# Editing a nanobody against a helix-turn-helix protein

The nanobody covers a mostly helical surface where aspartates lie beside aromatic, leucine and methionine side chains and a short loop. This surface belongs to a helix-turn-helix domain-containing protein from Alphaproteobacteria.

Target sequence: MDAALATDPPKPDRRFLDTDAAADYLGLSPRTLQKHRVYGGGPPFRKFGRRVLYALDDLDRWADARMCDGMATEGKG

Starting nanobody: QLQLVESGGGLVQAGGSMRLSCAASRNIAHLRMGWHRQAPGKQRELVAKIIYDRPTYADSVKGRFTISRDNTKNTVYLQMNSLKVEDTAVYYCAALDLELMALYWGQGTQVTVSS

The predicted pose of the binder on its target:
Amino acid sequence: MDAALATDPPKPDRRFLDTDAAADYLGLSPRTLQKHRVYGGGPPFRKFGRRVLYALDDLDRWADARMCDGMATEGKG
Amino acid sequence: QLQLVESGGGLVQAGGSMRLSCAASRNIAHLRMGWHRQAPGKQRELVAKIIYDRPTYADSVKGRFTISRDNTKNTVYLQMNSLKVEDTAVYYCAALDLELMALYWGQGTQVTVSS
């Protein structure tokens, strides 16, 4: 729904991935991603009814933190 | 375990180009690969990363650096163009295995950009 000139356009839909696609995107197994959902430490997820979905940019942010956080911790030594 | 060996560093004049390579001891197709750098007296910083064929860059290097990978050779590259003196640093290859929650580092390769 685009308004003329003066209002913000609607934002494009974010890319969402199901568990299998999100796991492949991250380079890990779906079982590992499901375990993260249960025990914590994984990327944020959303529920739409019974479906679990992951936003693509949330996956990127979460994975990037793993790469930077591990570095910061090891860099202290 | 995964071993990473960087090569290709050295001395280059400002405005020049250089390509770094990172050879991995085993398959890296499923890993998040990245290049970090550490200038003297500074903290190590992310320069570029890649998963599959999707690269991302730090703002300071966008348009000048290109990360790529060749999974058949288990190798990641960093093509550095339009080099500046402030790009002088030790460059480290990194691999993140999210399945094992393990982060691996190479030994680093020195890049020195002279004016």

All structures here are predicted, and the outcomes are computed from their interfaces rather than measured. Numbering runs sequentially along each chain, with no antibody scheme. Every edit is to the binder, and each candidate is built on and compared with the current lead, initially the starting nanobody.

## Y52→F + L96→I

What follows from removing a CDR2 hydroxyl and moving a CDR3 side chain's branch point?

Result: The candidate underperforms the start in silico. Y52 lies against target D24 and Y25, hydrogen-bonding to the D24 backbone, while L96 meets target R66 and M67. The variant cannot be placed reliably, so the cause stays open.

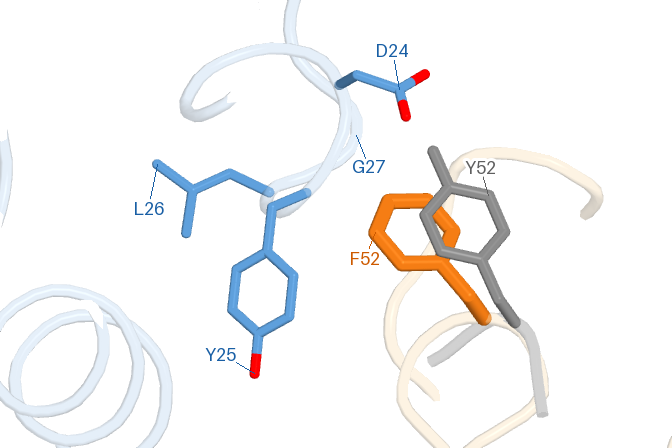
Y52→F near target D24 to G27, with the old side chain gray, the new one orange and target residues blue. Only one of the repeated predictions is pictured each time, with dashes for its possible hydrogen bonds; the text counts only contacts that most of the models share.

## H30→I + R32→M

How does a more hydrophobic CDR1 fare?

Result: It performs about level with the start, which remains the lead. Position 30 only grazes the target either way. M32 gives up arginine's salt bridges to target D60 and D64 but keeps A63 and adds M67, so nonpolar packing may offset the lost charge.

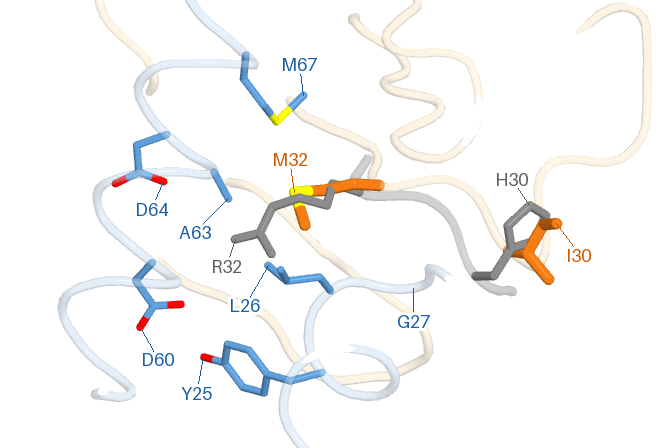
H30→I and R32→M with target G27, D60, A63, D64 and M67.

## K49→R + T56→S

What do two conservative CDR2 edits change?

Result: This candidate far outperforms the start in silico and becomes the current lead. K49 forms a salt bridge with target D64, whereas R49 bridges both D60 and D64 and rests against M67. Arginine's broad guanidinium group plausibly suits the paired carboxylates. Position 56 makes no lasting contact, though its contribution cannot be excluded.

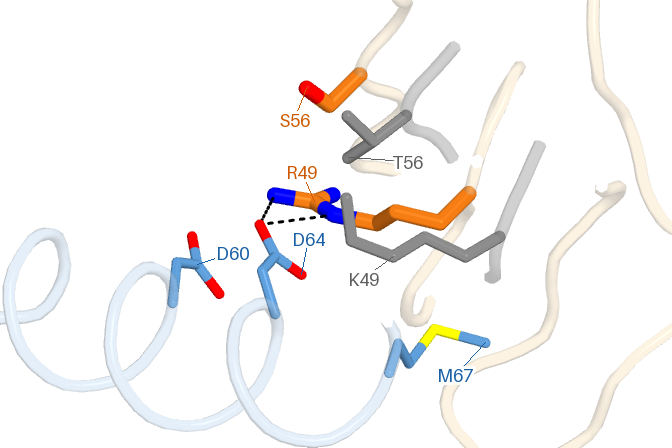
K49→R and T56→S with target D60, D64 and M67.

## A102→S + Y104→A

What if CDR3 gains a serine and loses an aromatic ring?

Result: The candidate roughly matches the current lead and is not carried forward. Neither original residue holds the target steadily. S102 merely brushes target M71 and A104 stays unengaged, suggesting that both positions are peripheral.

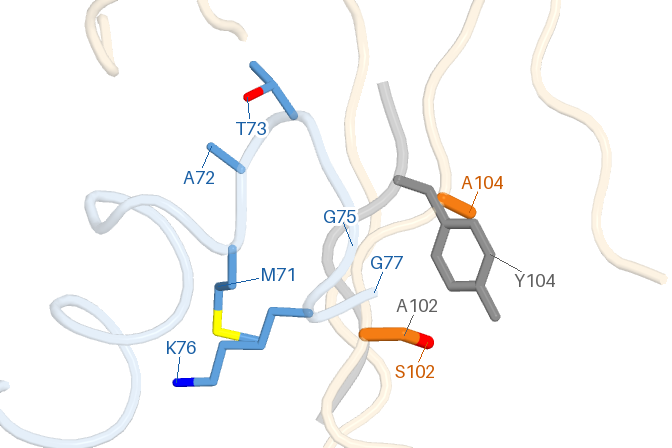
A102→S and Y104→A beside target M71, A72 and T73.

## R49→K + Y52→R

How does CDR2 fare with lysine at 49 and arginine at 52?

Result: It underperforms heavily in silico. The edits replace the arginine spanning target D60 and D64 and the tyrosine bonded to the backbone of target D24 and Y25. No dependable pose shows what their replacements do.

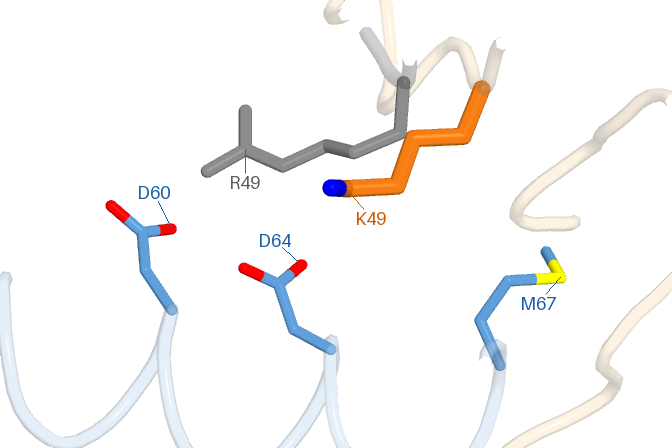
R49→K with target D60, D64 and M67.

## Y52→K + L103→F

What happens when CDR2 loses a ring and CDR3 gains one?

Result: The pair outperforms the current lead in silico by a wide margin and replaces it. In a shifted pose, K52 keeps the hydrogen bond to the target's D24 backbone, loses the one to Y25, and lies against both residues. F103 covers target G70 as well as the M67 that leucine reaches. Binder R54 gains a salt bridge to target D57, while binder R32 loses its bridge to D60. Positive charge near an acidic surface and broader packing may both help.

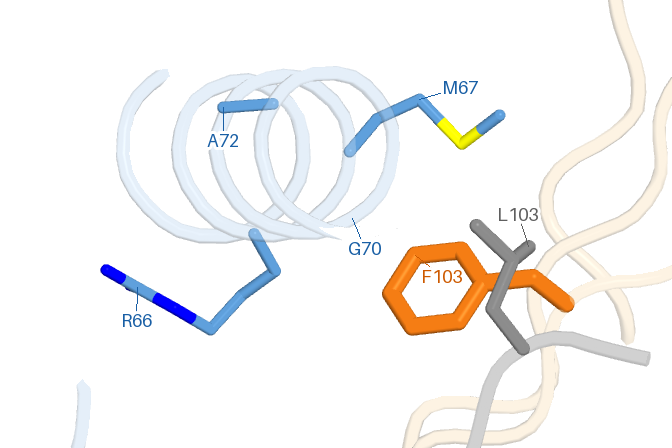
L103→F with target R66, M67, G70 and A72.

## R54→Y + L98→D

What comes of a tyrosine in CDR2 and an acid in CDR3?

Result: In silico, the candidate greatly underperforms. The pose moves, and Y54 hydrogen-bonds to target D24 but lacks arginine's salt bridges to D57 and D60. D98 pairs with target R66, surrendering leucine's packing against L26, W62 and A63. The new polar contacts apparently cannot repay those losses.

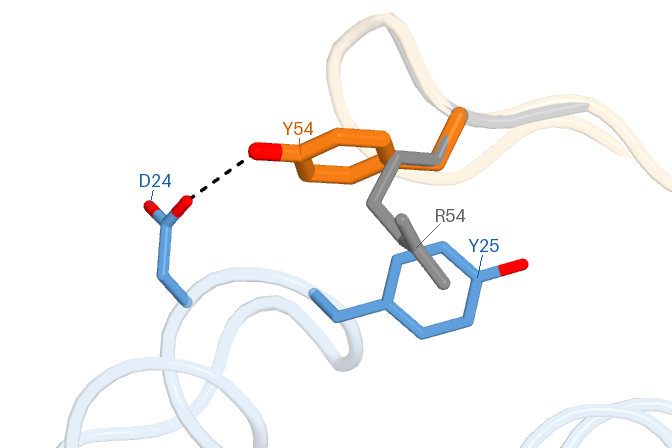
R54→Y near target D24 and Y25, with the old binder laid onto the new pose.

## R49→K + M101→E

How does lysine at 49 combine with a glutamate in CDR3?

Result: The combination falls far below the current lead in silico. Its placement is uncertain. Lysine may span target D60 and D64 less well than arginine, and M101's packing against target R66 may matter too.

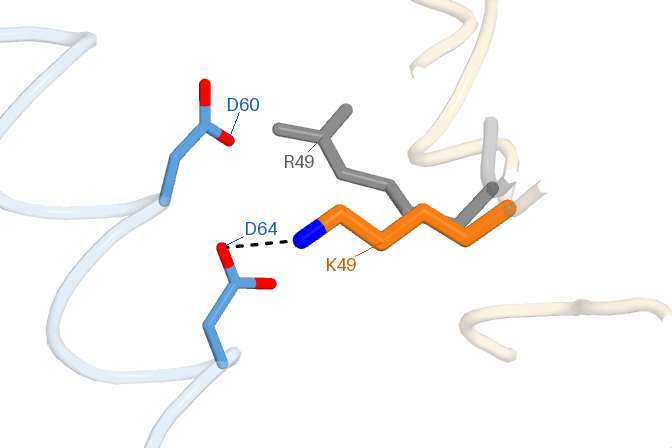
R49→K beside target D60 and D64.

## R32→N + Y57→H

What do smaller polar residues do in CDR1 and CDR2?

Result: This variant underperforms sharply in silico. R32 bridges to target D64 and presses against A63 and M67, whereas N32 only skims the surface, probably for lack of reach. Position 57 has no stable contact in either form.

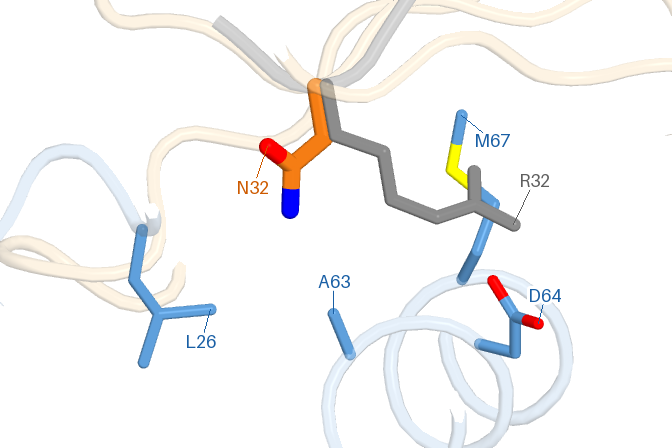
R32→N with target L26, A63, D64 and M67.

## R49→K + R54→Y

What is the effect of replacing two CDR2 arginines together?

Result: The current lead far outperforms this candidate in silico. Between them, the arginines form salt bridges with target D57, D60 and D64. The variant has no trustworthy pose, but a weakened charge network is a reasonable inference.

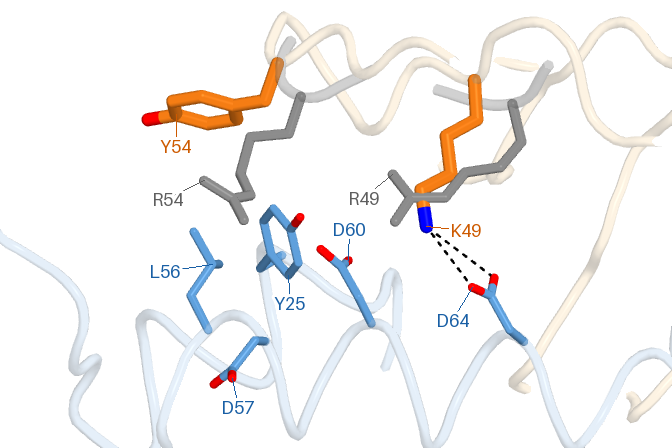
R49→K and R54→Y with target Y25, L56, D57, D60 and D64.

## R54→V + L96→G

How does the design respond to trimming both CDR2 and CDR3?

Result: It underperforms by a large margin in silico. No reliable arrangement emerges. Valine cannot reproduce R54's salt bridges or its hydrogen bond to target Y25, and glycine has no side chain to set against target R66 and M67. Either loss could matter.

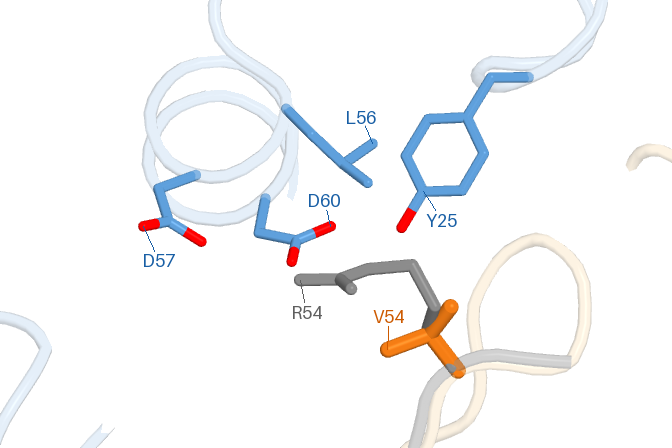
R54→V near target Y25, L56, D57 and D60, with the variant laid onto the earlier design's pose.

## R54→N + E99→Y

What if a CDR2 base and a CDR3 acid both become neutral?

Result: The candidate strongly underperforms in silico. In the lead, R54 pairs with target D57 and D60, and E99 hydrogen-bonds to target T32 and the S29 backbone. Both anchors may be disturbed, though the variant's pose is too uncertain to tell.

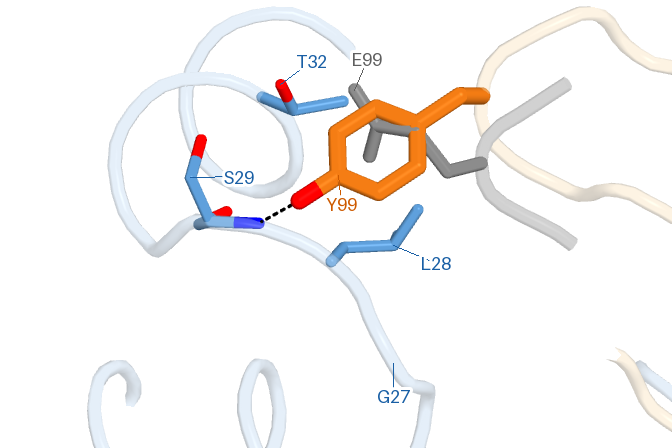
E99→Y with target G27, L28, S29 and T32.

## E99→H + F103→V

How do histidine and valine fare in CDR3?

Result: Together they leave the candidate far behind the current lead in silico. The binder shifts, and H99 only brushes target G27 and L28, without glutamate's hydrogen bonds. V103 retains target G70 but loses M67, perhaps because it is too short.

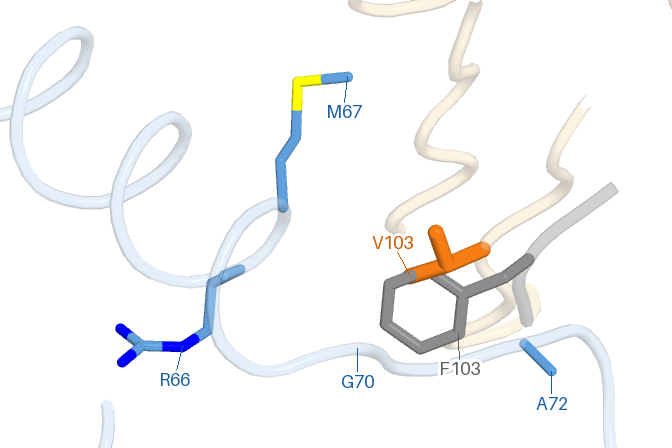
F103→V with target R66, M67, G70 and A72.

## S56→I + Y57→L

What follows from making two CDR2 neighbors aliphatic?

Result: The variant underperforms severely in silico. Neither original residue contacts the target steadily, and of the new pair only I56 grazes it, at D60, so direct contacts do not explain this. The effect may be indirect, as binder R32 switches its salt bridge from target D64 to D60 and leaves M67.

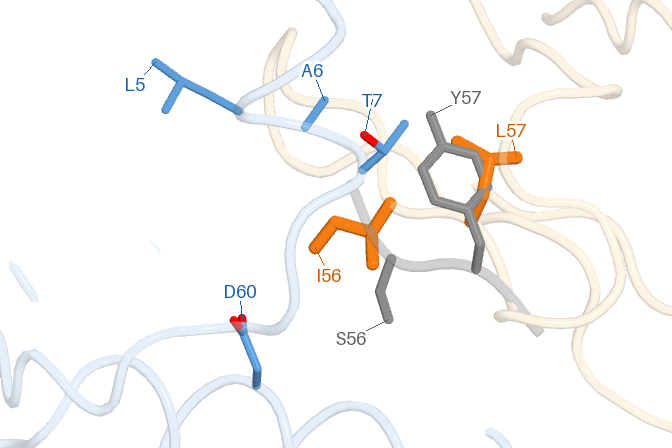
S56→I and Y57→L with target L5, A6, T7 and D60.

## I51→G + K52→Y

How does CDR2 do with a glycine next to a tyrosine?

Result: In silico, it ranks far beneath the current lead. G51 loses isoleucine's packing against target Y25. In the altered pose, Y52 still meets that ring but lacks lysine's contacts with target D24. Glycine may also loosen the loop.

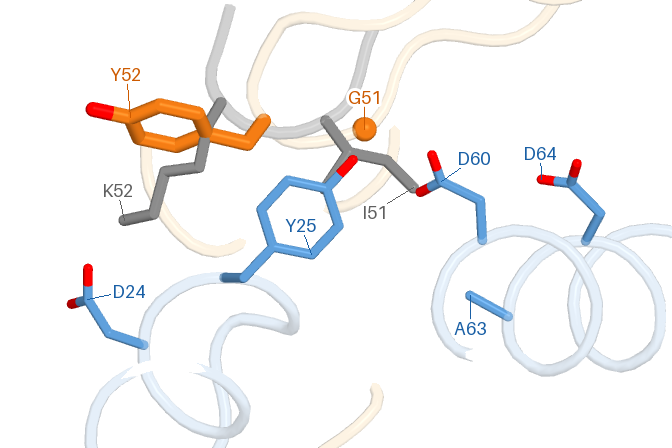
I51→G and K52→Y with target D24, Y25, D60, A63 and D64.

## R32→H + E99→I

What happens with histidine in CDR1 and isoleucine in CDR3?

Result: This pair greatly underperforms in silico. The binder repositions, and H32 bonds to the target's L26 backbone in place of arginine's contacts with A63, D64 and M67. I99 scarcely reaches target T32, and its side chain cannot form hydrogen bonds. Both changes plausibly contribute.

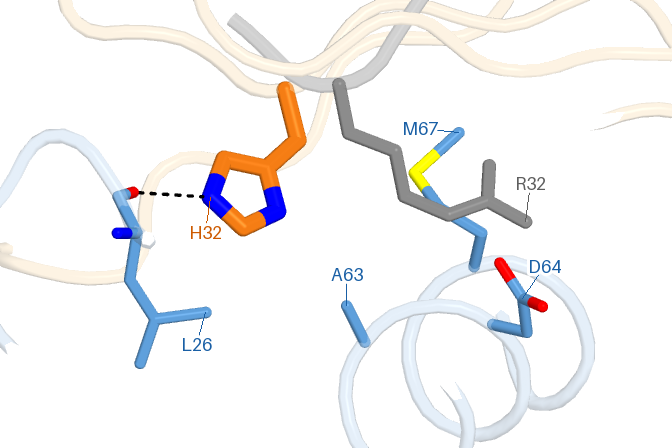
R32→H with target L26, A63, D64 and M67.

## I51→R + E99→Y

What do larger side chains bring to CDR2 and CDR3?

Result: The current lead outperforms the variant in silico by a long way. As the pose shifts, R51 keeps the packing against target Y25 and adds hydrogen bonds to the D24 and Y25 backbone. Y99 only skims target G27, L28 and T32, so losing glutamate's hydrogen bonds may outweigh any gain.

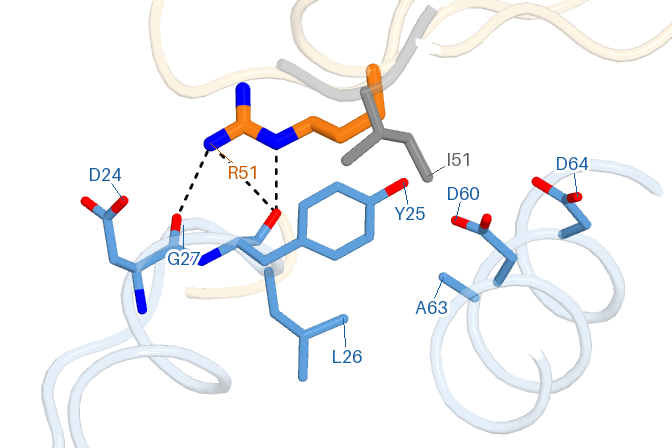
I51→R with target D24, Y25, L26 and G27.

## H30→K + K52→Y

How does a CDR1 lysine combine with tyrosine at 52?

Result: The candidate underperforms heavily in silico. Position 30 remains at the fringe, by target G27. Y52 keeps the bond to the target's D24 backbone but loses lysine's packing against D24 and Y25, and the pose moves. This points toward position 52 without isolating it.

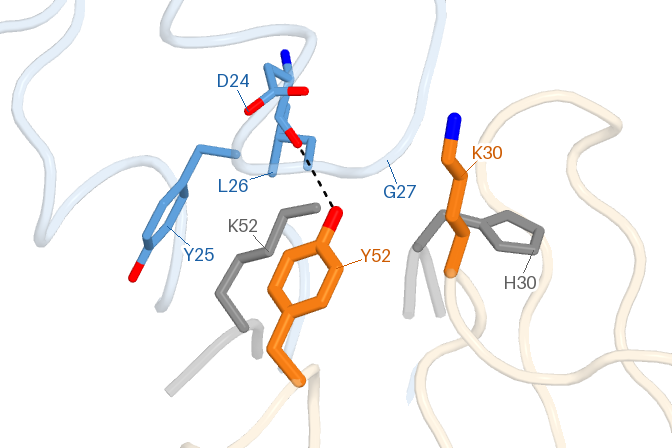
H30→K and K52→Y with target D24 to G27.

## The overall lead

The best design carries K49→R + Y52→K + T56→S + L103→F. It far outperforms the start in silico, and its interface is predicted with moderate confidence.

Final sequence: QLQLVESGGGLVQAGGSMRLSCAASRNIAHLRMGWHRQAPGKQRELVARIIKDRPSYADSVKGRFTISRDNTKNTVYLQMNSLKVEDTAVYYCAALDLELMAFYWGQGTQVTVSS

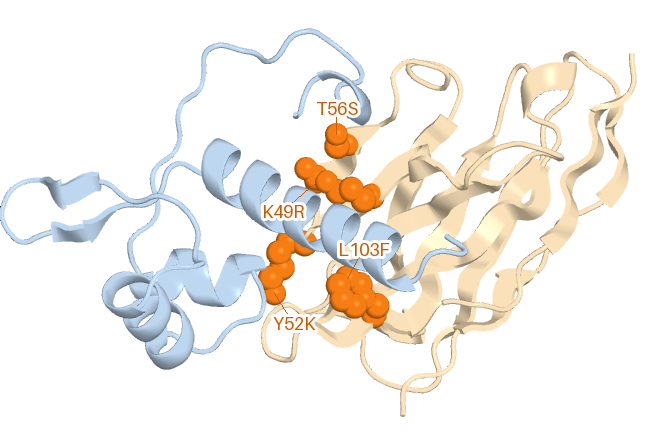
The whole final complex, with the target pale blue, the binder pale orange and side chains that differ from the start as orange spheres.

## What this target wants

Because the edits come in pairs, preferences at single positions are inferences. The predictions favor arginines at binder positions 49 and 54, facing target D57, D60 and D64, with binder I51 and K52 against the target's D24 and Y25 patch. Position 32 seems to need length: arginine serves, and methionine is tolerated in the starting design.

In CDR3, the predictions favor hydrophobic bulk: L96 against target R66 and M67, L98 against target L26 and W62, and F103 over target M67 and G70. Framework H36 and W105 cover target M67 and M71, while glutamate at binder position 99 supplies hydrogen bonds to target S29 and T32.

The predictions disfavor replacing binder R49, R54 or E99, restoring tyrosine at 52, and shrinking or charging the hydrophobic contact residues. They also suggest caution at binder positions 56 and 57, even though neither steadily touches the target.